# Nanobody edits against an ABC transporter domain-containing protein

The target is an ABC transporter domain-containing protein from the Terrabacteria group.

Target sequence: MIHISHLTKTFESASDVHALKDVSLDISDGDIFGIIGISGAGKSTLVRCLNMLERPTSGSIEVDGIEVCKLKGRELHEYRRRVAMIFQAFGLLAQKTVLDNVCFPFLASKGTVSAQDKQTAQDLLARVGLASKANAYPAQLSGGQQQRVAIARALACNPEYILCDEATSALDPASTASVLDLLKTINKETGVTIIIITHSMDVVRSTCNNVAVLCHGEIVEKGNVEQVFAHPSHKITKQLLGVEDWHE

Starting nanobody, numbered sequentially along the chain: EVQLVESGGGLVQPGGSLRLSCAASGFVFLLHKMYWVRQAPGKGLEWVSEINPGGSTTKYPDSVKGRFTISRDNAKNTLYLQMNSLRPEDTAVYYCAKLEGFPLFGLSLYRGQGTLVTVSS

Here is the predicted structure of the unmutated complex.
């Protein structure tokens, strides 16, 4: 369970850049939770605070009963392994094989990659439908295949939470559907909690159970996807859904 | 190396109380869900309790709910089980445990050596 309380993030290097303004939000275990909003609404900042890539200015984040803003050293490092990030840009090491990319979390945590670790990475590749690509390099893969490698690498951390920051935005519709179906299958089989940042309403509609709408650093609407999308109450939500003009 | 060392078992009369402790090492205890499981003579393993990493969420089967309390001290890397209103059917070896492995490939239960609890008049 993630409990976010009065979370505020202000960037001092730019005059009055308030990326998050008193954000409070709960994300239940096993959910697939969507975060939507216009560009600059604070979506990526919120997700980066959740995995402590960005430290909030004030407020609290409680994950499974732990105040994560107070974590340091080894505890913070291990927390970040529990909260895997998947990005639009895949983040694969171009000079390493697919198998080596999936093994990277073992190397980063232990300094070595054992024979058992390699077998686990091969099993994870098989799970994402890429068993035959273990010795390939990222440049030899489609964007959808590269994103499935990134998912396998994330799973090698054995995460409790998967944070997707525009993970399908660079993919064609068929590849997007395939990656989202994979995430839904992983959620169903493992109970992992998935948080999806996207500007695509179709992604949220097809994949998420609950949604929050972020506008200028504030949550302006939240709830069950079917209810929020069928009966949007805030004008930003209506505009994102195409049921209201952006100038009104 | 992961180690879980249980203590506090013994002989107690029906209706009595006992507090079990488990010293944990070799992993970041703070970030792990923890379990108590037990094995009665000639029986399989039975789940007794679980606690989330921060200690804010606990779960119990109906057989022990209201009588047993799981807790944790994350500063001392220690798990506890307070057992009250003990019954003869609570007689078992009690194990402190954690899950290991990958959910997609099956999880396994890592447990300590256990501590014997005997409830007898």
């Amino acid at each position: 369970m993630i409990h976010i309380s009065h979370l505020t993030k202000t960037f001092e290097s730019a005059s009055d850049v308030h990326a998050l303004k008193d954000v409070s939000l709960d994300i239940s275990d096993g959910d697939i939770f969507g975060i939507i909003g216009i560009s600059g609404a604070g979506k990526s900042t919120l997700v980066r605070c959740l995995n402590m890539l960005e430290r909030p200015t004030s407020g609290s984040i409680e994950v499974d009963g732990i105040e994560v803003c107070k974590l340091k050293g080894r505890e913070l490092h291990e927390y970040r392994r529990r909260v895997a990030m998947i990005f639009q840009a895949f983040g694969l090491l171009a000079q390493k094989t697919v198998l080596d990319n999936v093994c990277f979390p073992f190397l980063a945590s232990k300094g070595t990659v054992s024979a058992q670790d390699k077998q686990t990475a091969q099993d994870l590749l098989a799970r994402v439908g890429l068993a035959s690509k273990a010795n390939a390099y990222p440049a030899q893969l489609s964007g959808g295949q590269q994103q499935r490698v990134a998912i396998a690498r994330a799973l090698a951390c054995n995460p409790e939470y998967i944070l997707c920051d525009e993970a399908t935005s660079a993919l064609d519709p068929a590849s997007t559907a395939s990656v989202l179906d994979l995430l839904k299958t992983i959620n169903k089989e493992t109970g992992v909690t998935i948080i999806i940042i996207t500007h695509s309403m179709d992604v949220v509609r097809s994949t998420c159970n609950n949604v929050a709408v972020l506008c200028h650093g504030e949550i302006v609407e939240k709830g069950n996807v079917e209810q929020v999308f069928a009966h949007p109450s805030h004008k930003i939500t209506k505009q994102l859904l195409g049921v209201e003009d952006w100038h009104e | 190396e992961v180690q879980l060392v249980e203590s506090g078992g013994g002989l107690v009369q029906p209706g009595g109380s006992l507090r079990l402790s488990c010293a944990a090492s070799g992993f970041v205890f703070l970030l792990h869900k923890m379990y108590w499981v037990r094995q009665a003579p000639g029986k399989g393993l039975e789940w007794v309790s679980e606690i989330n990493p921060g200690g804010s969420t606990t779960k119990y089967p109906d057989s022990v709910k209201g009588r047993f309390t799981i807790s944790r001290d994350n500063a001392k890397n220690t798990l506890y089980l307070q057992m009250n209103s003990l019954r003869p059917e609570d007689t078992a070896v009690y194990y402190c445990a954690k899950l290991e492995g990958f959910p997609l490939f099956g999880l396994s239960l890592y447990r300590g050596q256990g501590t014997l609890v005997t409830v007898s008049s």

All structures and binding effects here come from modelling and evaluating interfaces computationally, and none is measured.

## CDR3 and the edge of CDR2

What does Phe102Arg/Phe105Lys, in CDR3, do to the starting nanobody?

Result: Predicted affinity is essentially unchanged, so the start remains the running best. Phe102 rests against the target's Phe106, Thr120, Ala156 and Asn158, and Phe105 against its Asp123 and Leu124. In the candidate, Arg102 instead touches target Gln116, forms a salt bridge with Asp117 and hydrogen bonds to Thr120, while Lys105 pairs with target Asp123.

The binder's Pro103 and Leu104 both leave target Thr190, and Pro103 picks up target Thr120, Leu124 and Ala156. The new interactions may roughly repay the lost packing.

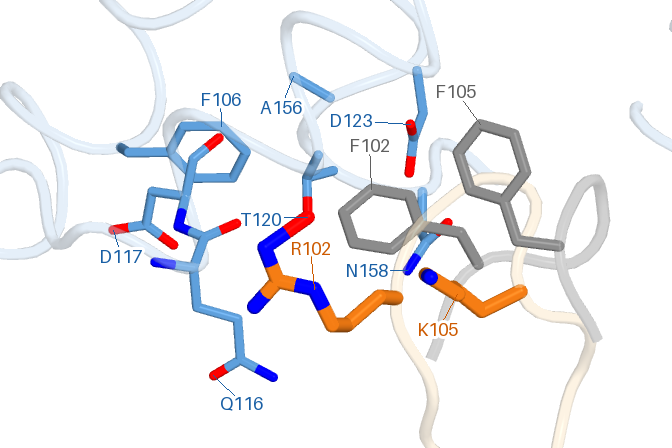
Phe102Arg/Phe105Lys is shown with old side chains in gray, new ones in orange and target residues, including Phe106, Asp117, Thr120 and Asp123, in blue. Only one of the repeated predictions is pictured each time, with dashes for its possible hydrogen bonds; the text counts only contacts that most of the models share.

How does Ser56Thr/Phe102His, spanning CDR2 and CDR3, compare with the start?

Result: Predicted affinity increases, and both edits enter the running best. Thr56, with its extra methyl group, settles against target Gly65, which serine only grazes. His102 gives up phenylalanine's packing with target Phe106, Thr120 and Ala156 but keeps Asn158, and its polar ring hydrogen bonds to the backbone of target Leu155. The binder's Pro103 also gains contact with Asn158. Since the edits come together, neither can take the credit alone.

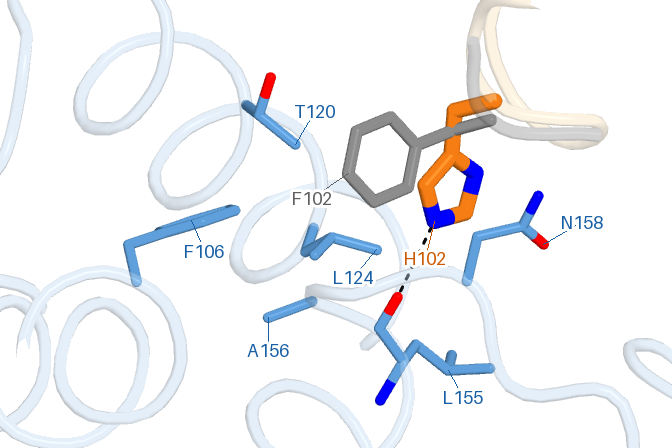
Phe102His is shown among target Phe106, Thr120, Leu155, Ala156 and Asn158.

What follows when Gly101Asp puts an acidic side chain into CDR3?

Result: The predicted effect is strongly negative, and the edit is dropped. In the running best, Gly101 only brushes target Asn158. The candidate cannot be placed reliably on the target, so its contacts offer no explanation. The loop may need glycine's small size or backbone freedom.

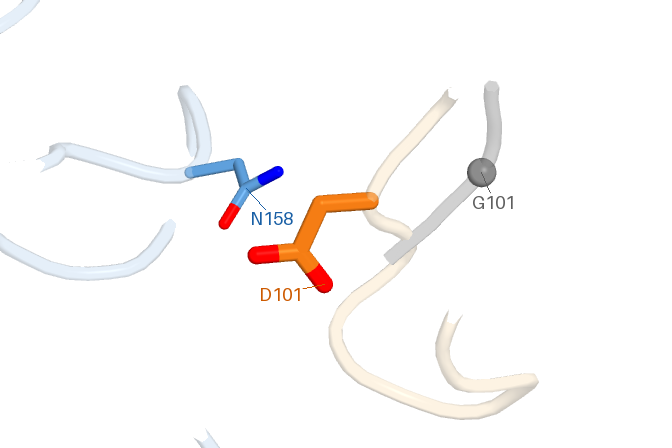
Gly101Asp is overlaid on the earlier design's pose beside target Asn158.

## Contacts with the target's helices

In CDR1, how does a candidate carrying Val28Asn fare?

Result: Predicted affinity decreases sharply, so valine stays. Val28 lies against Glu78 in a target helix, whereas the asparagine candidate has no dependable binding geometry. The two side chains are similar in size, which suggests that a nonpolar surface suits this spot better than an amide that is costly to remove from water.

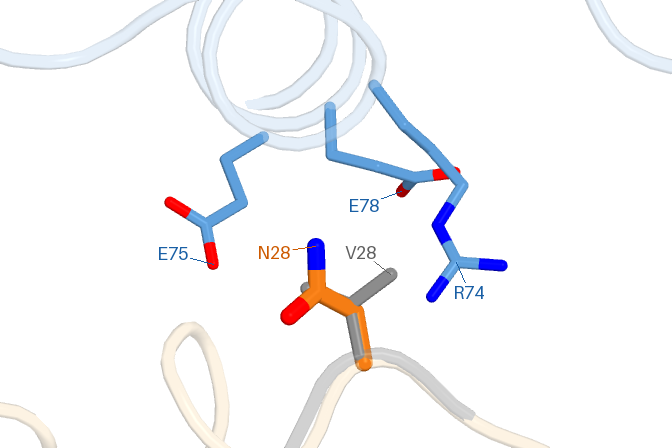
Val28Asn is laid onto the earlier design's pose near target Arg74, Glu75 and Glu78.

What happens with Leu31Thr/Phe105Trp, which shrinks a CDR1 side chain and enlarges one in CDR3?

Result: The pair has a large negative predicted effect, and neither edit is kept. Leu31 nestles against target Glu78, Tyr79 and Arg82, with a backbone hydrogen bond to that arginine, while Phe105 covers target Asp123 and Leu124. Where the candidate would sit is uncertain. Threonine may be too short and polar, or tryptophan too bulky, but the effects cannot be separated.

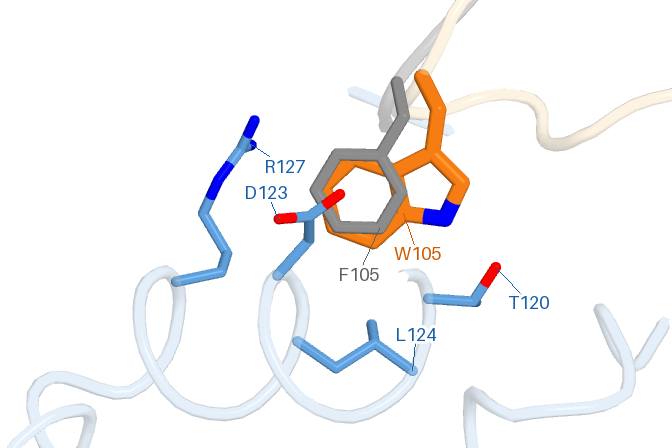
Phe105Trp is superimposed on the earlier design's pose with target Thr120, Asp123, Leu124 and Arg127.

## The CDR2 backbone

What is the effect of adding a branched side chain with Gly54Leu?

Result: Predicted affinity decreases greatly, leaving the running best as it is. Gly54 makes a backbone-to-backbone hydrogen bond with Asp64 in a target loop, and with leucine no trustworthy arrangement emerges. Such a close approach may leave no room for a large side chain, or may require a backbone shape that glycine adopts most easily.

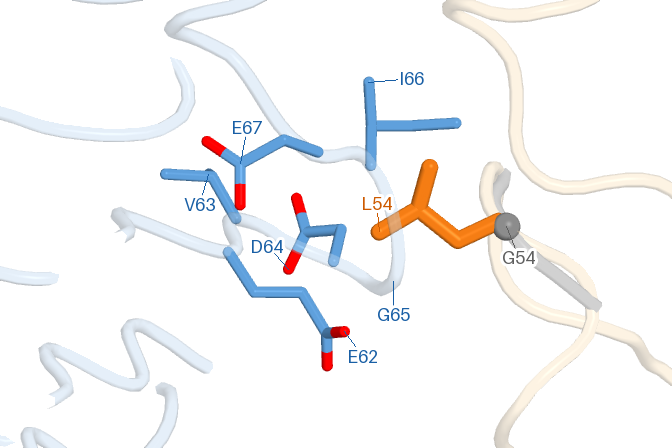
Gly54Leu is placed on the earlier design's pose alongside the target stretch from Glu62 to Glu67.

And what of Gly54Met, with an unbranched side chain at that position?

Result: The predicted effect is again strongly negative, and Gly54 is retained. This candidate also lacks a reliable placement, so the bond to target Asp64 cannot be assessed. Methionine's flexibility is no remedy, which points to bulk or the loss of glycine as the likely problem, more than branching.

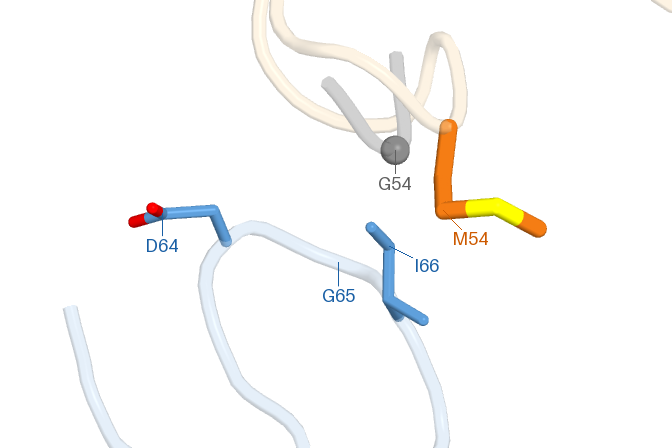
Gly54Met is shown with target Asp64, Gly65 and Ile66.

## The middle of CDR1 and CDR3

How does Leu31Met, in CDR1, compare with the running best?

Result: Predicted affinity increases, and Met31 is carried forward. It preserves leucine's contacts with target Glu78, Tyr79 and Arg82, including the backbone hydrogen bond, and also reaches target Ile66, Leu71 and Glu75. A longer, flexible nonpolar side chain seems to fill the space between the target's helix and neighboring loop more completely.

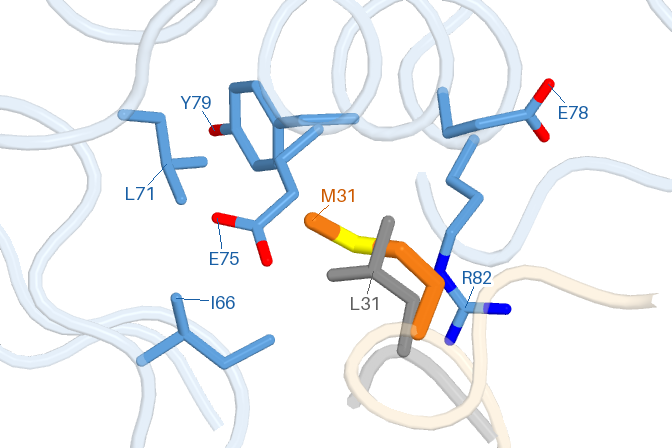
Leu31Met is shown among target Ile66, Leu71, Glu75, Glu78, Tyr79 and Arg82.

What comes of Pro103Arg, which trades a rigid ring in CDR3 for a long, charged side chain?

Result: The predicted effect is strongly positive, and this candidate becomes the running best. Proline simply leans on target Asn158 and Thr190. Arginine keeps that packing, extends it to target Val192, hydrogen bonds to the backbones of Pro159 and Thr190, and forms a salt bridge with Glu160. The backbones of binder Arg103 and Gly101 also hydrogen bond to target Asn158.

Arginine probably suits this site because its stem can pack while its positive tip serves both an acidic side chain and backbone carbonyls.

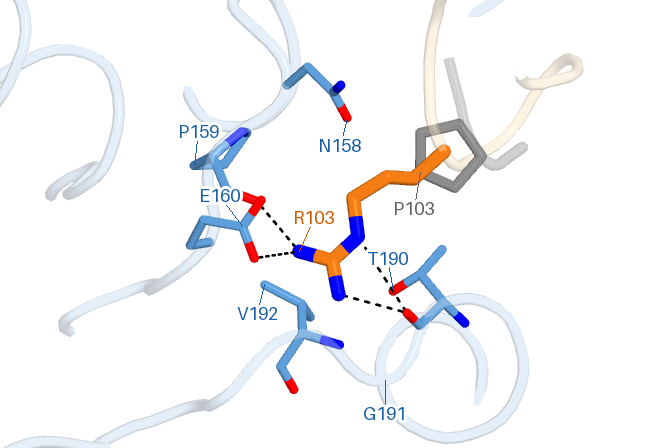
Pro103Arg is shown with target Asn158, Pro159, Glu160, Thr190 and Val192.

## Across the three binding loops

What does an aromatic ring do in CDR2, as Thr56Tyr?

Result: Predicted affinity decreases, so Thr56 remains. Both side chains rest on target Gly65, and the contacts do not explain the difference. The larger ring finds no additional partner.

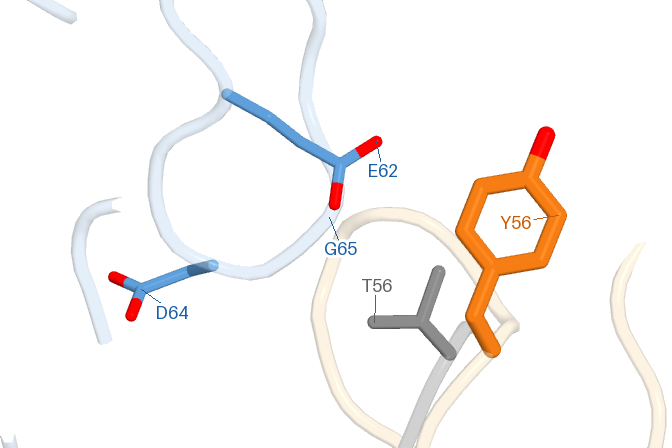
Thr56Tyr is shown near target Glu62, Asp64 and Gly65.

How does CDR3 respond to Gly101Ser?

Result: The predicted effect is negative, and glycine is kept. Ser101 preserves the backbone hydrogen bond to target Asn158, and binder Leu104 even gains a backbone hydrogen bond to target Arg127 and contact with Leu155. The contacts therefore do not account for the loss. Taken with the aspartate candidate, this suggests that the loop's shape favors glycine here.

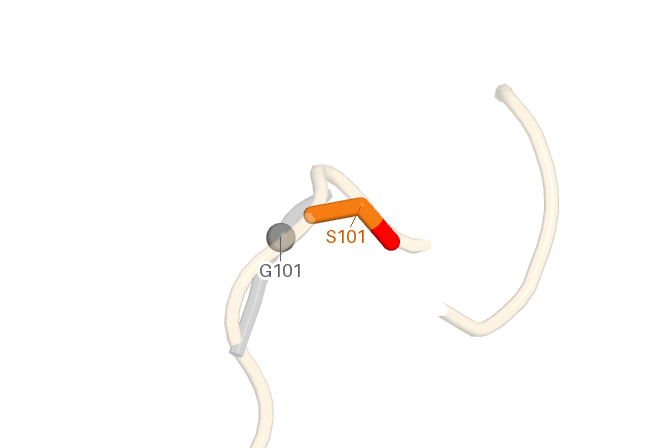
Gly101Ser is shown with no target residue close enough to be drawn.

Where does Phe27Gln, in CDR1, leave the design?

Result: Predicted affinity decreases, and the edit is set aside. Either residue makes only glancing contact with target Arg74, so the interface gives no clear reason. Phenylalanine might help support CDR1 itself.

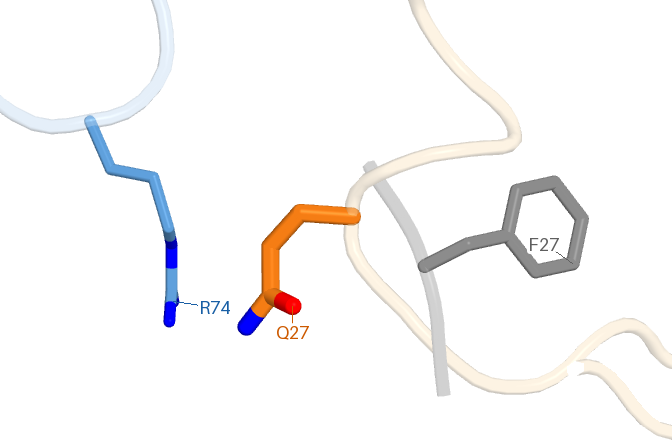
Phe27Gln is shown beside target Arg74.

What happens when His102Val puts a small nonpolar residue in CDR3?

Result: The predicted effect is about neutral, and the running best keeps His102. Valine loses histidine's hydrogen bond to target Leu155 and only skims that residue, Thr120, Leu124, Ala156 and Asn158. Binder Met31 loses packing with target Arg82, and Arg103 loses packing with target Asn158 and its bond to the Thr190 backbone.

New contacts of binder Val28 with target Glu75, and binder Leu104 with target Arg127, may compensate. Histidine's hydrogen bond thus appears dispensable in this setting.

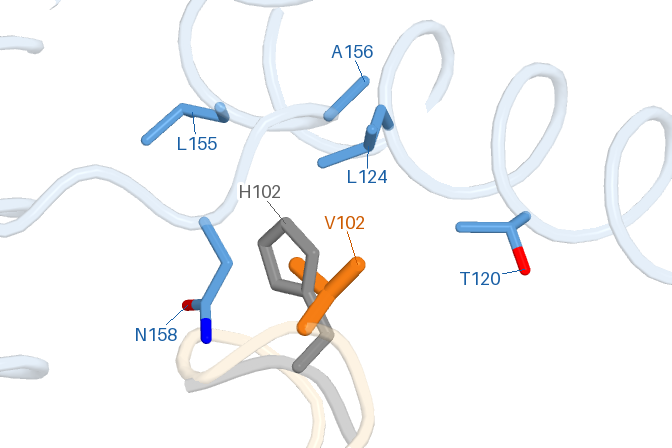
His102Val is shown among target Thr120, Leu124, Leu155, Ala156 and Asn158.

How does Met31Gln/Pro53Ser, with polar residues in CDR1 and CDR2, fare?

Result: Predicted affinity decreases steeply, and both edits are dropped. Gln31 still lies against target Glu78, Tyr79 and Arg82, and hydrogen bonds to Arg82 and the Glu75 backbone, but it loses methionine's packing with Ile66, Leu71 and Glu75. Ser53 keeps proline's contact with target Ile66 but not Asp64, and binder Arg103 loses target Val192. Lost nonpolar packing, a looser CDR2 or both could be responsible.

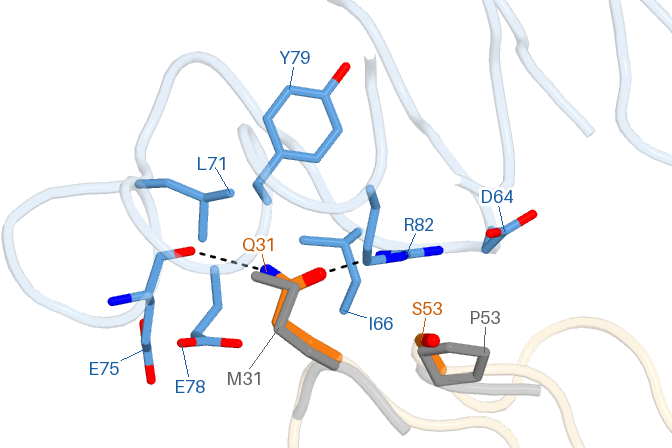
Met31Gln/Pro53Ser is shown with target Asp64, Ile66, Leu71, Glu75, Tyr79 and Arg82.

## The whole interface

The best design overall carries Leu31Met/Ser56Thr/Phe102His/Pro103Arg, and its predicted affinity is far above that of the start, with a confidently modelled interface.

Final sequence: EVQLVESGGGLVQPGGSLRLSCAASGFVFLMHKMYWVRQAPGKGLEWVSEINPGGTTTKYPDSVKGRFTISRDNAKNTLYLQMNSLRPEDTAVYYCAKLEGHRLFGLSLYRGQGTLVTVSS

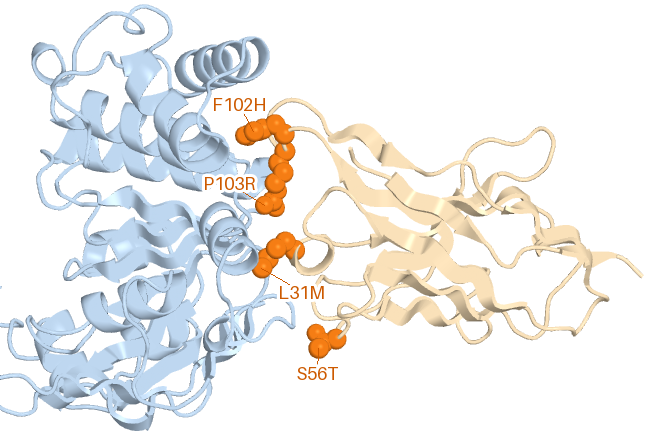
The whole final complex is shown with the target in pale blue, the binder in pale orange and side chains that differ from the start as orange spheres.

The predictions favor arginine at binder position 103, meeting target Glu160 and nearby backbone groups, and methionine at 31, reaching from the target's Tyr79 helix to Ile66 and Leu71. Nonpolar packing comes from binder Val28 and Pro53, with Leu30, Leu104 and Phe105, although only Val28 among these is tested alone. Compact threonine is preferred to tyrosine at 56, while 102 accepts histidine or valine.

They also favor glycine at binder positions 54 and 101, where the backbone bonds to target Asp64 and Asn158. They argue against adding side chains there, against polar amides in place of Phe27 or Val28 and, less certainly because those edits are paired, against polar residues at 31.